# A Camelid Domain on a Charged Helical Surface: The LuxR-Type HTH Protein of Bradyrhizobium

The target is a HTH luxR-type domain-containing protein from Bradyrhizobium, and its helical surface poses a mixed chemical problem. Basic side chains (Arg19, Arg28, Arg36) lie close to acidic ones (Asp18, Asp30, Glu41), while Ile40, Ile45 and Leu51 offer a greasy patch among them. A binder must pair charges and bury hydrophobic groups on the same small face. The binder here was a nanobody, a single antibody domain that makes most of its contacts through three loops. Structures and outcomes alike were computed, not measured in any assay, so whether any of these proteins really binds is unknown.

Target sequence: MSPREKRLLRRLAQGKTDRKIAAEIGGRQDQIALQRHRLIERLQIRSQEQLEALAEEFAGWPERTGDGKPESGRRQP

Starting binder sequence: QVQLQESGGGLVQAGGSLRLSCAVSGITFSILDMYWYRQAPGKQRELVAIIYNDGDINYADSAKGRFTISRDNTKNTVYLQMDNLKPEDTAVYYCNASRGVSLYWGQGTQVTVSS

Here is the predicted structure of the unmutated complex.
């Protein structure tokens, strides 16, 4: 996974819009949308839980600077 | 179950126009972001246009000024109006719907532009 894909994956897990992601990591909204679709397909992401697990394993999400917890509807380990 | 069905493709002379439609069923249409992609033989799939559920619109450079995306939430349908068509627009055009990480694809409709 490229560094740009890791930055994208993290922001997808955070629930950011294509507009916000474009502002943070560069690119146009349509480029971000295409990159998001390709990443979802390549990683076979089918649920929010899978997205969060991949972000945790490969992209340093959530950022752990102490006892920070992800804001989700479920508590994971 | 979610279904996307494209229509409106076909053969058209260069300079002509086509309107593609994509009808969506099995999910609340108003919450979907809708996309048109295309893929020509031997080429990678490329984005053409986006219309978000809030009505915001984005076009790829190849589509600007010639193509118009729109949606009709009462008919659960997204459209792609394609004007001033060129032979390089020849491709299979795909409708895609997105909600979060869920992606739904149509089967594609062939557009062929003859010179």
């Amino acid at each position: 996974m490229s560094p740009r894909e890791k930055r994208l994956l993290r922001r997808l897990a955070q629930g950011k819009t294509d507009r916000k992601i474009a502002a943070e990591i560069g690119g146009r909204q349509d480029q971000i949308a295409l990159q998001r679709h390709r990443l979802i397909e390549r990683l076979q992401i089918r649920s929010q839980e899978q997205l969060e697990a991949l972000a945790e394993e490969f992209a340093g999400w959530p950022e752990r600077t102490g006892d920070g917890k992800p804001e989700s509807g479920r508590r994971q380990p | 179950q979610v279904q996307l069905q494209e229509s409106g493709g076909g053969l058209v002379q260069a300079g002509g126009s086509l309107r593609l439609s994509c009808a969506v069923s099995g999910i609340t249409f108003s919450i979907l972001d809708m996309y048109w992609y295309r893929q020509a033989p031997g080429k990678q799939r490329e984005l053409v246009a986006i219309i978000y559920n809030d009505g915001d619109i984005n076009y790829a450079d190849s589509a600007k000024g010639r193509f118009t995306i729109s949606r009709d939430n009462t008919k659960n349908t997204v459209y792609l109006q394609m004007d001033n068509l060129k032979p390089e627009d020849t491709a299979v055009y795909y409708c895609n719907a997105s909600r979060g990480v869920s992606l739904y694809w149509g089967q594609g409709t062939q557009v062929t532009v003859s010179s």

Residues are numbered sequentially along each chain.

In the starting model, the binder's Arg45, Asp56 and Asp61 formed salt bridges with target Glu41, Arg19 and Arg28. Its Tyr35 hydrogen-bonded to target Arg36 and packed on His37, and Val101 and Leu103 covered the greasy patch. This binder was the first running best.

## The third loop and its polar neighbors

The first mutant carried four substitutions in the third loop: Asn96 to Leu, Ser98 to Asp, Val101 to Asp and Leu103 to Gln. It was predicted to bind the target far less avidly than the running best, which was kept. Val101 had packed on target Ile40, Ile45, Arg46, Ser47 and Leu51, Leu103 on His37, Ile40 and Glu41, and Ser98 had hydrogen-bonded to Arg36; Asn96 had only grazed His37. None of the replacements could be placed reliably. A charged Asp101 probably suited the greasy patch poorly, but the four effects cannot be separated.

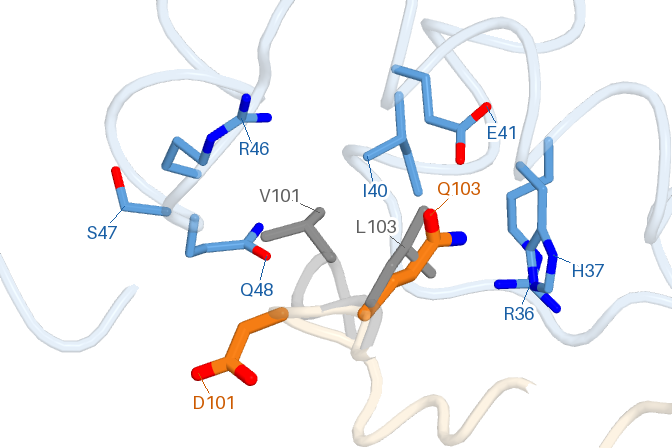
Val101 to Asp and Leu103 to Gln on the binder, laid onto the earlier pose, with the old side chains gray, the new ones orange and target residues Arg36, His37, Ile40, Glu41, Arg46, Ser47 and Gln48 blue. In every panel, a dashed line is a polar contact in that particular model; some don't hold up in repeat predictions, and the text doesn't count them.

The next mutant combined Tyr52 to Arg and Asp56 to Tyr in the second loop with Ser98 to Asp and Leu103 to Ile in the third. The computed effect of this set on binding was unfavorable, and the running best stood. Tyr52 had hydrogen-bonded to target Asp18, and Asp56 had formed a salt bridge with Arg19; Ser98 and Leu103 had made the contacts already described. The model gave no dependable position for any of the four new side chains. One likely cost was the loss of Asp56's negative charge opposite Arg19.

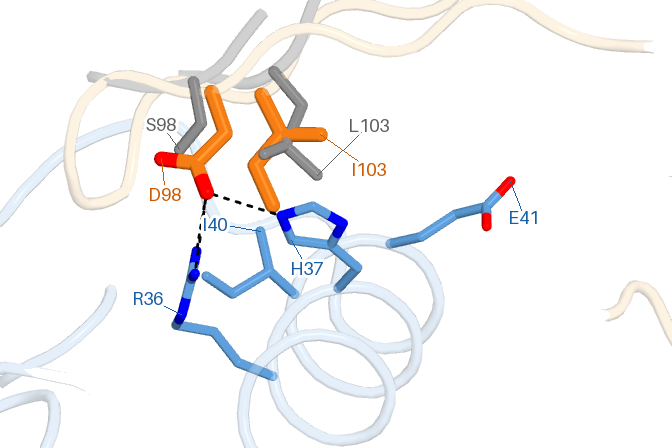
Leu103 to Ile and Ser98 to Asp on the binder, beside target residues Arg36, His37, Ile40 and Glu41.

Another mutant joined Tyr52 to Arg, Asn58 to Ala, Asn96 to Tyr and Gly100 to Asn. For this variant, the predicted binding affinity declined sharply, so the running best was unchanged. Asn58 had packed on target Gln29 and Tyr52 had bonded to Asp18, whereas Asn96 and Gly100 had made only slight contact. The new residues had no trustworthy placement. Ala58, small and nonpolar, was probably a weak substitute beside Gln29, though its share of the loss is unknown.

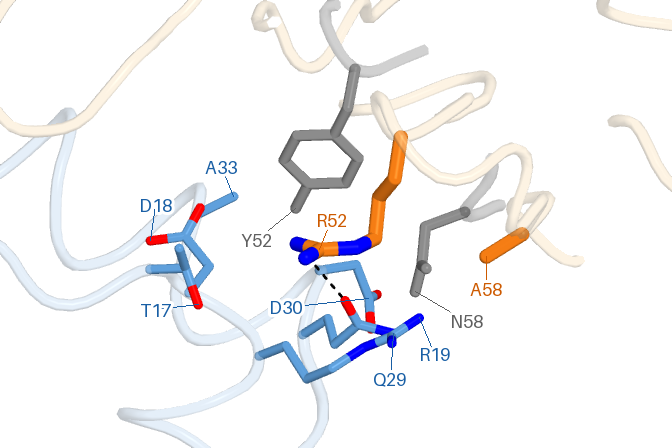
Tyr52 to Arg and Asn58 to Ala on the binder, near target residues Thr17, Asp18, Arg19, Gln29, Asp30 and Ala33.

## The hydrophobic center

A single substitution followed in the second loop, Ile50 to Val. Should the binder carry it, its affinity for the target was expected to fall, and Ile50 was retained. Ile50 had packed on target Asp30; Val50 kept no lasting contact. Valine is one carbon smaller, which may have left it short of that neighbor.

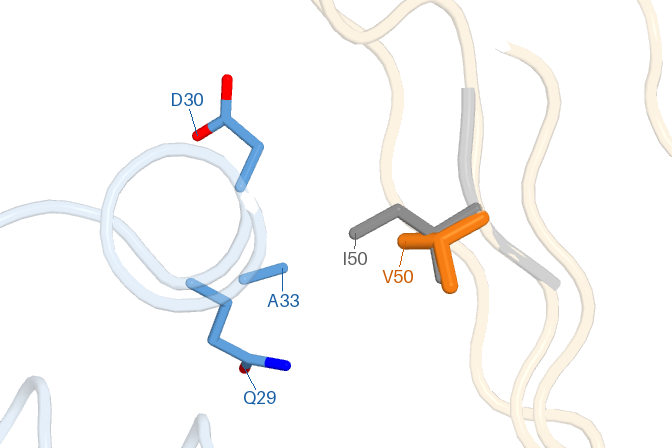
Ile50 to Val on the binder, facing target residues Gln29, Asp30 and Ala33.

Leu103 to Gln was then tested alone. This mutant was predicted to bind less avidly than the running best, which again stood. Leu103 had packed on target His37, Ile40 and Glu41, while Gln103 could not be positioned with confidence. A polar amide is plausibly a poor match for Ile40, and here no other substitution shared the blame.

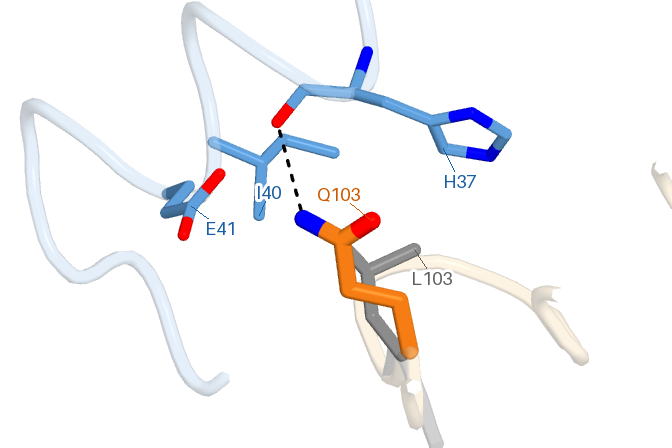
Leu103 to Gln on the binder, against target residues His37, Ile40 and Glu41.

The following mutant held Tyr35 to Arg, Tyr59 to Arg, Gly100 to Arg and Leu103 to Glu. Its modelled effect on binding was strongly unfavorable, and it was set aside. Tyr35 had bonded to target Arg36 and packed on His37, and Leu103 had packed as before; Tyr59 and Gly100 had contributed little. All four replacements lacked a reliable pose. Glu103 would have brought a negative charge toward target Glu41, a probable source of repulsion, but the set does not isolate it.

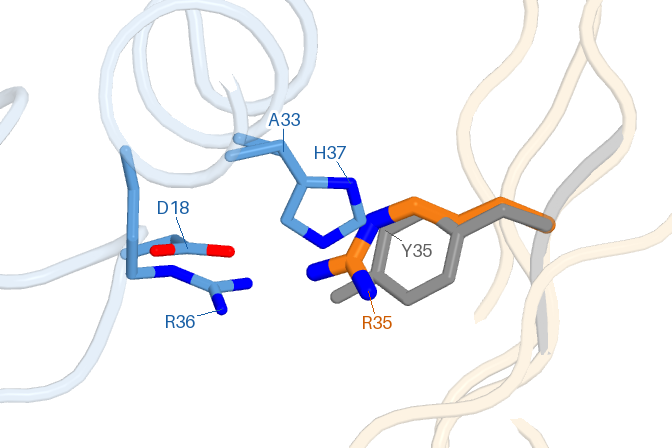
Tyr35 to Arg on the binder, laid onto the earlier pose, with target residues Asp18, Ala33, Arg36 and His37.

Leu103 to Met came next, alone. For this variant the predicted affinity improved, and it became the running best. Met103 packed on the same three target residues as Leu103, so its direct contacts do not explain the gain. Elsewhere, the binder's Tyr52 gained a hydrogen bond to target Gln29, and Ser98 exchanged its bond to Arg36 for one to His37.

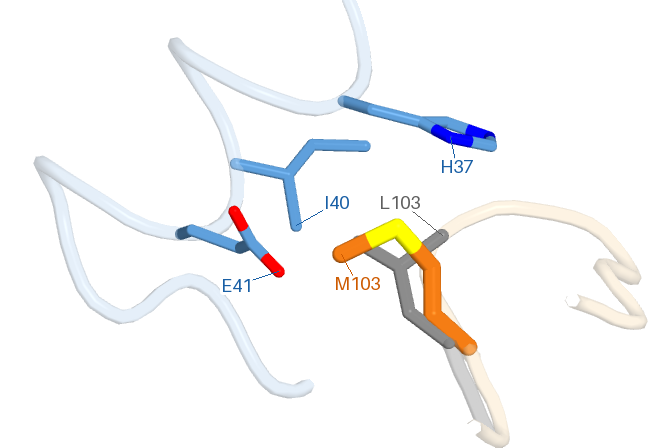
Leu103 to Met on the binder, over target residues His37, Ile40 and Glu41.

## The charged flank of the third loop

Asn53 to Ser and Ser102 to Lys were introduced together. Should the binder carry both, its affinity was predicted to fall, and Met103 alone remained the running best. Position 53 touched nothing steadily before or after. Lys102, where serine had made no stable contact, hydrogen-bonded to the backbone of target Arg46. Yet the binder's Asn58 lost its bond to the backbone of Asp30, and Asp61 lost its salt bridge with Arg28; these losses may have outweighed the new bond.

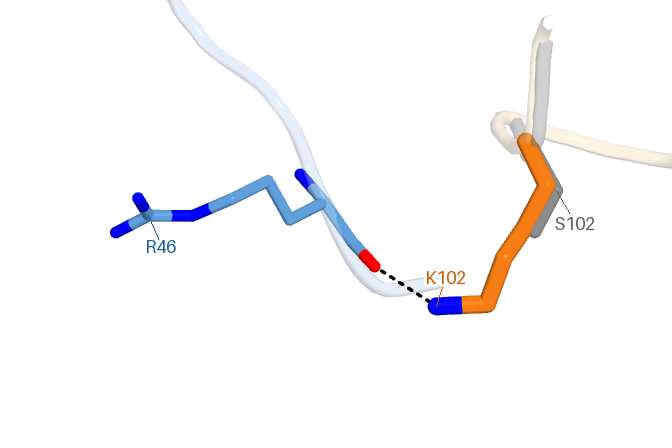
Ser102 to Lys on the binder, beside target residue Arg46.

A further mutant combined Tyr35 to Phe, Tyr52 to Gln, Tyr59 to Leu and Val101 to Phe. It was predicted to bind far less avidly than the running best, which was kept. Tyr35 had bonded to target Arg36, Tyr52 to Asp18 and Gln29, and Val101 had packed on Ile45, Arg46, Ser47 and Leu51. The model could not settle any replacement. Phe35 lacks the hydroxyl of tyrosine and so probably forfeited the bond to Arg36, one possible part of a shared loss.

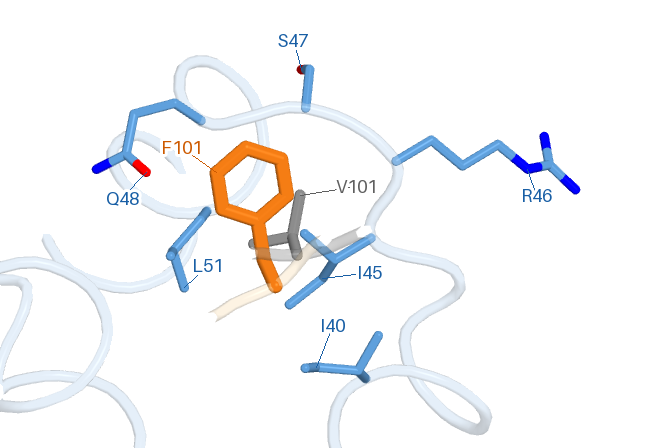
Val101 to Phe on the binder, near target residues Ile40, Ile45, Arg46, Ser47, Gln48 and Leu51.

Ser98 to Glu was paired with Ser102 to Lys. The pair's computed effect on binding was favorable, and both substitutions were carried forward. Ser98 had hydrogen-bonded to target His37; Glu98 kept that bond, packed on His37 and added a salt bridge with Arg36. Lys102 merely brushed Arg46. The matched charges of Glu98 and Arg36 offer a plausible reason for the gain, which came despite the loss of Val101's packing on Leu51 and Trp105's bond to Glu41.

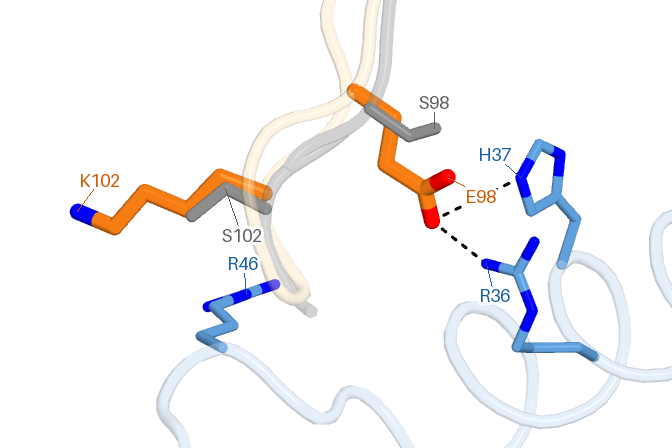
Ser98 to Glu and Ser102 to Lys on the binder, with target residues Arg36, His37 and Arg46.

The next set was Tyr35 to Ser, Ile50 to Met, Tyr59 to Arg and Glu98 to Phe. For this mutant the predicted affinity dropped steeply, leaving the running best in place. Tyr35 and Glu98 had both engaged target Arg36 and His37, while Ile50 and Tyr59 had made slight contacts. No new side chain found a confident position. Uncharged Phe98 could not have maintained the salt bridge with Arg36, a likely contributor.

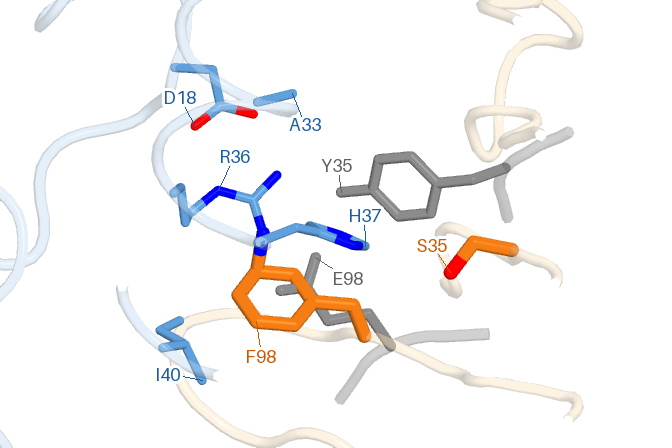
Glu98 to Phe and Tyr35 to Ser on the binder, around target residues Asp18, Ala33, Arg36, His37 and Ile40.

Asn53 to Ser then returned, this time with Gly100 to Arg. Should the binder carry the pair, its affinity was predicted to rise, and the pair joined the running best. Neither position held a steady contact before or after, and the backbone of the binder's Arg45 lost a bond to target Arg38. The contacts leave the improvement unexplained.

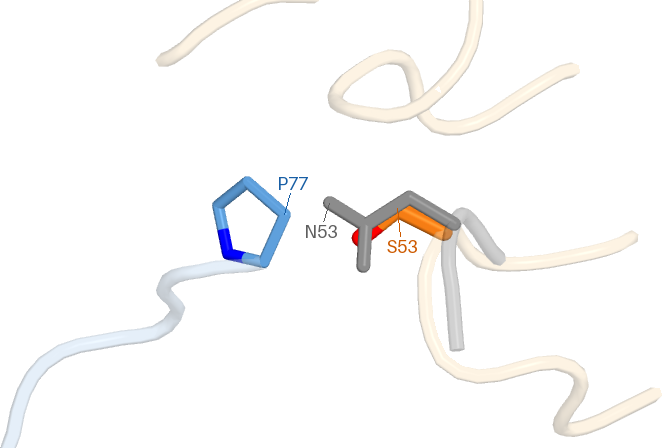
Asn53 to Ser on the binder, near target residue Pro77.

## The first and second loops at the rim

Ile31 to Met, in the first loop, was tested alone. The mutant was predicted to bind about as avidly as the running best, which kept Ile31. Neither side chain made a lasting contact, consistent with the null result.

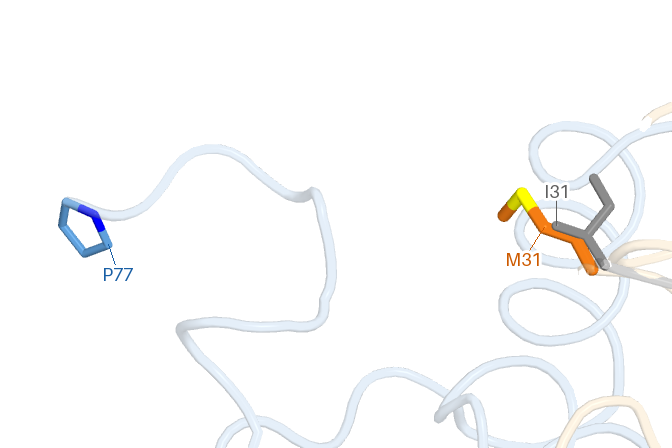
Ile31 to Met on the binder, near target residue Pro77.

Tyr35 to Leu, Tyr52 to Trp, Asn58 to Thr and Val101 to Gln formed the next mutant. Their combined effect was predicted to be severely unfavorable, and none was retained. The original residues had engaged target Arg36 and His37, Asp18 and Gln29, Gln29 and Asp30, and the patch from Ile40 to Ser47, respectively. Their replacements had no secure placement. Leu35 lacks both the hydroxyl and the aromatic ring of tyrosine, which may have contributed.

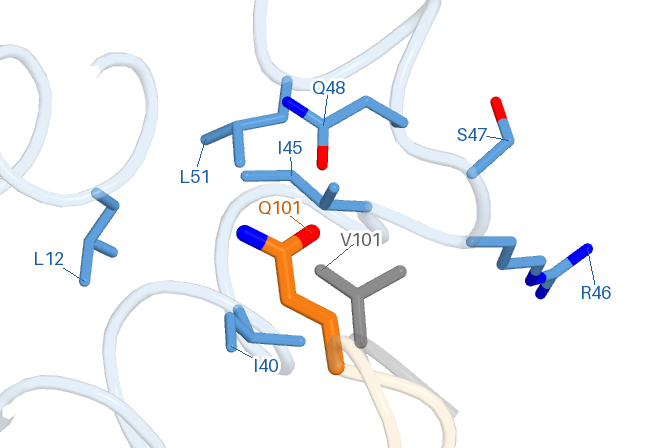
Val101 to Gln on the binder, laid onto the earlier pose, with target residues Leu12, Ile40, Ile45, Arg46, Ser47, Gln48 and Leu51.

Ile31 to Met reappeared with Ser53 to Phe, Asp56 to Glu and Met103 to Leu. For this variant the predicted affinity improved, and all four substitutions entered the running best. Phe53 packed on target Gln76 and Pro77, where serine had touched nothing; its large nonpolar ring plausibly suited the proline. The backbone of Met31 bonded to Gln76, as did the binder's Asp33 and the backbone of Arg100. Glu56 preserved the contacts with Arg19 and Gln29, and Leu103 those of Met103. The gain belongs to the set.

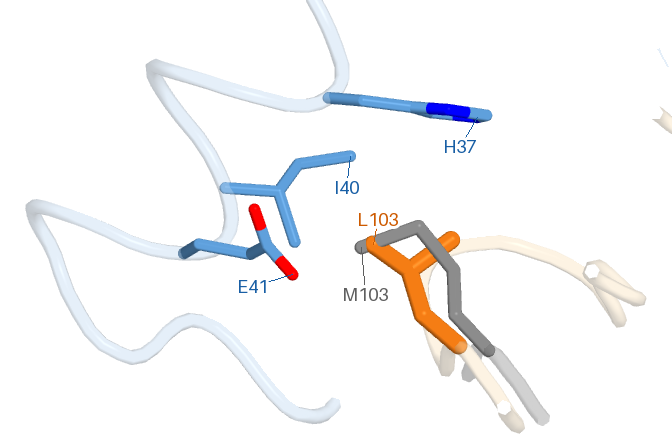
Met103 to Leu on the binder, against target residues His37, Ile40 and Glu41.

Leu32 to Asp and Arg99 to Val were combined next. This mutant was predicted to bind less avidly than the running best, which stood. Leu32 had only skimmed target Gln76, but Arg99 had hydrogen-bonded to the backbone of Pro77. Neither replacement made a steady contact. Valine's side chain cannot form such a bond, a probable part of the decline.

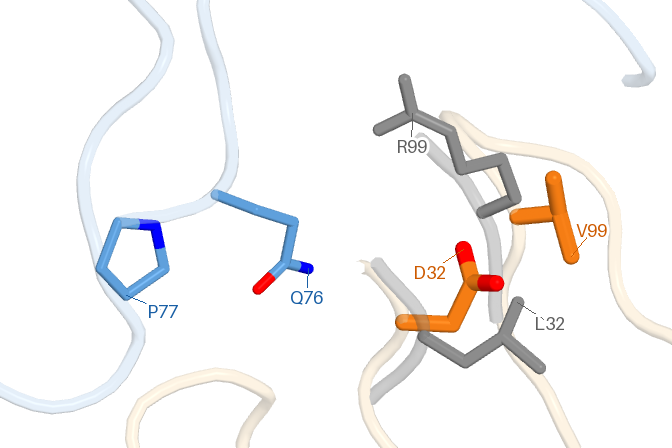
Arg99 to Val and Leu32 to Asp on the binder, beside target residues Gln76 and Pro77.

Glu56 to Asp and Arg100 to Ser made up the last mutant. Its predicted effect on binding was unfavorable, and both changes were dropped. Asp56 only grazed target Gln29, losing the salt bridge with Arg19; Ser100 lost the backbone bond to Gln76, and Asp33 lost its own bond there. Aspartate's shorter side chain may have reached Arg19 less well in this setting, although it had managed in the starting model.

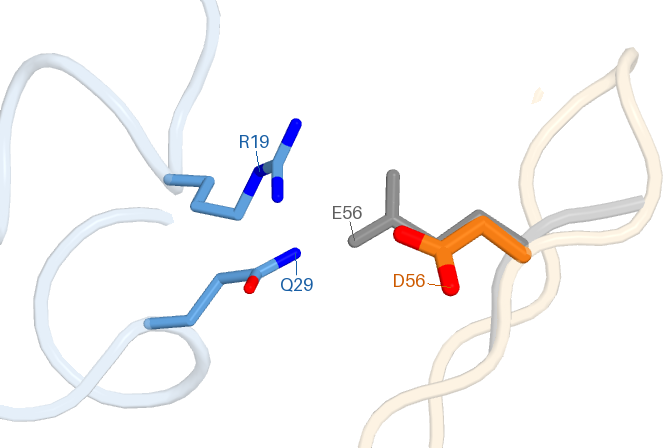
Glu56 to Asp on the binder, with target residues Arg19 and Gln29.

The overall best was therefore the binder with Met31, Phe53, Glu56, Glu98, Arg100 and Lys102, and with Leu103 restored. It was predicted to bind far better than the starting design.

Final binder sequence: QVQLQESGGGLVQAGGSLRLSCAVSGITFSMLDMYWYRQAPGKQRELVAIIYFDGEINYADSAKGRFTISRDNTKNTVYLQMDNLKPEDTAVYYCNAERRVKLYWGQGTQVTVSS

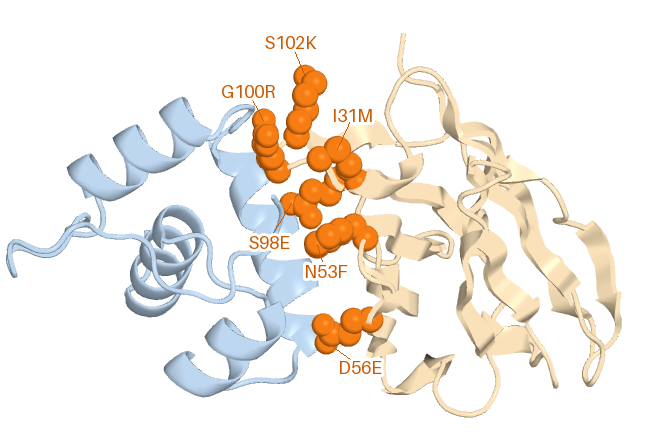
The whole final complex, with the target pale blue, the binder pale orange and the side chains that differ from the start shown as orange spheres.

## What this target wants from a binder

The predictions favor a hydrophobic center framed by matched charges. Position 103 needs a flexible nonpolar side chain, leucine or methionine, over target His37, Ile40 and Glu41; glutamine was unfavorable even alone. Val101 serves the neighboring greasy patch, and Asp, Phe and Gln there appeared only in losing sets. At position 50, isoleucine was preferred to valine.

Around that center, acidic side chains suit the target's arginines: residue 56 for Arg19, and Glu98 for Arg36 and, in the final model, Arg75. Tyr35 and Tyr52 combine packing with hydrogen bonding, and every set that replaced either fared worse, though none isolated the cause. Asn58 deserves similar, equally cautious, protection. At the rim, Phe53 and Arg99 appear useful against Gln76 and Pro77, again on evidence from combined changes.

The predictions therefore advise against placing polar groups at position 103, removing the acids that face arginines, or replacing several central contact residues at once.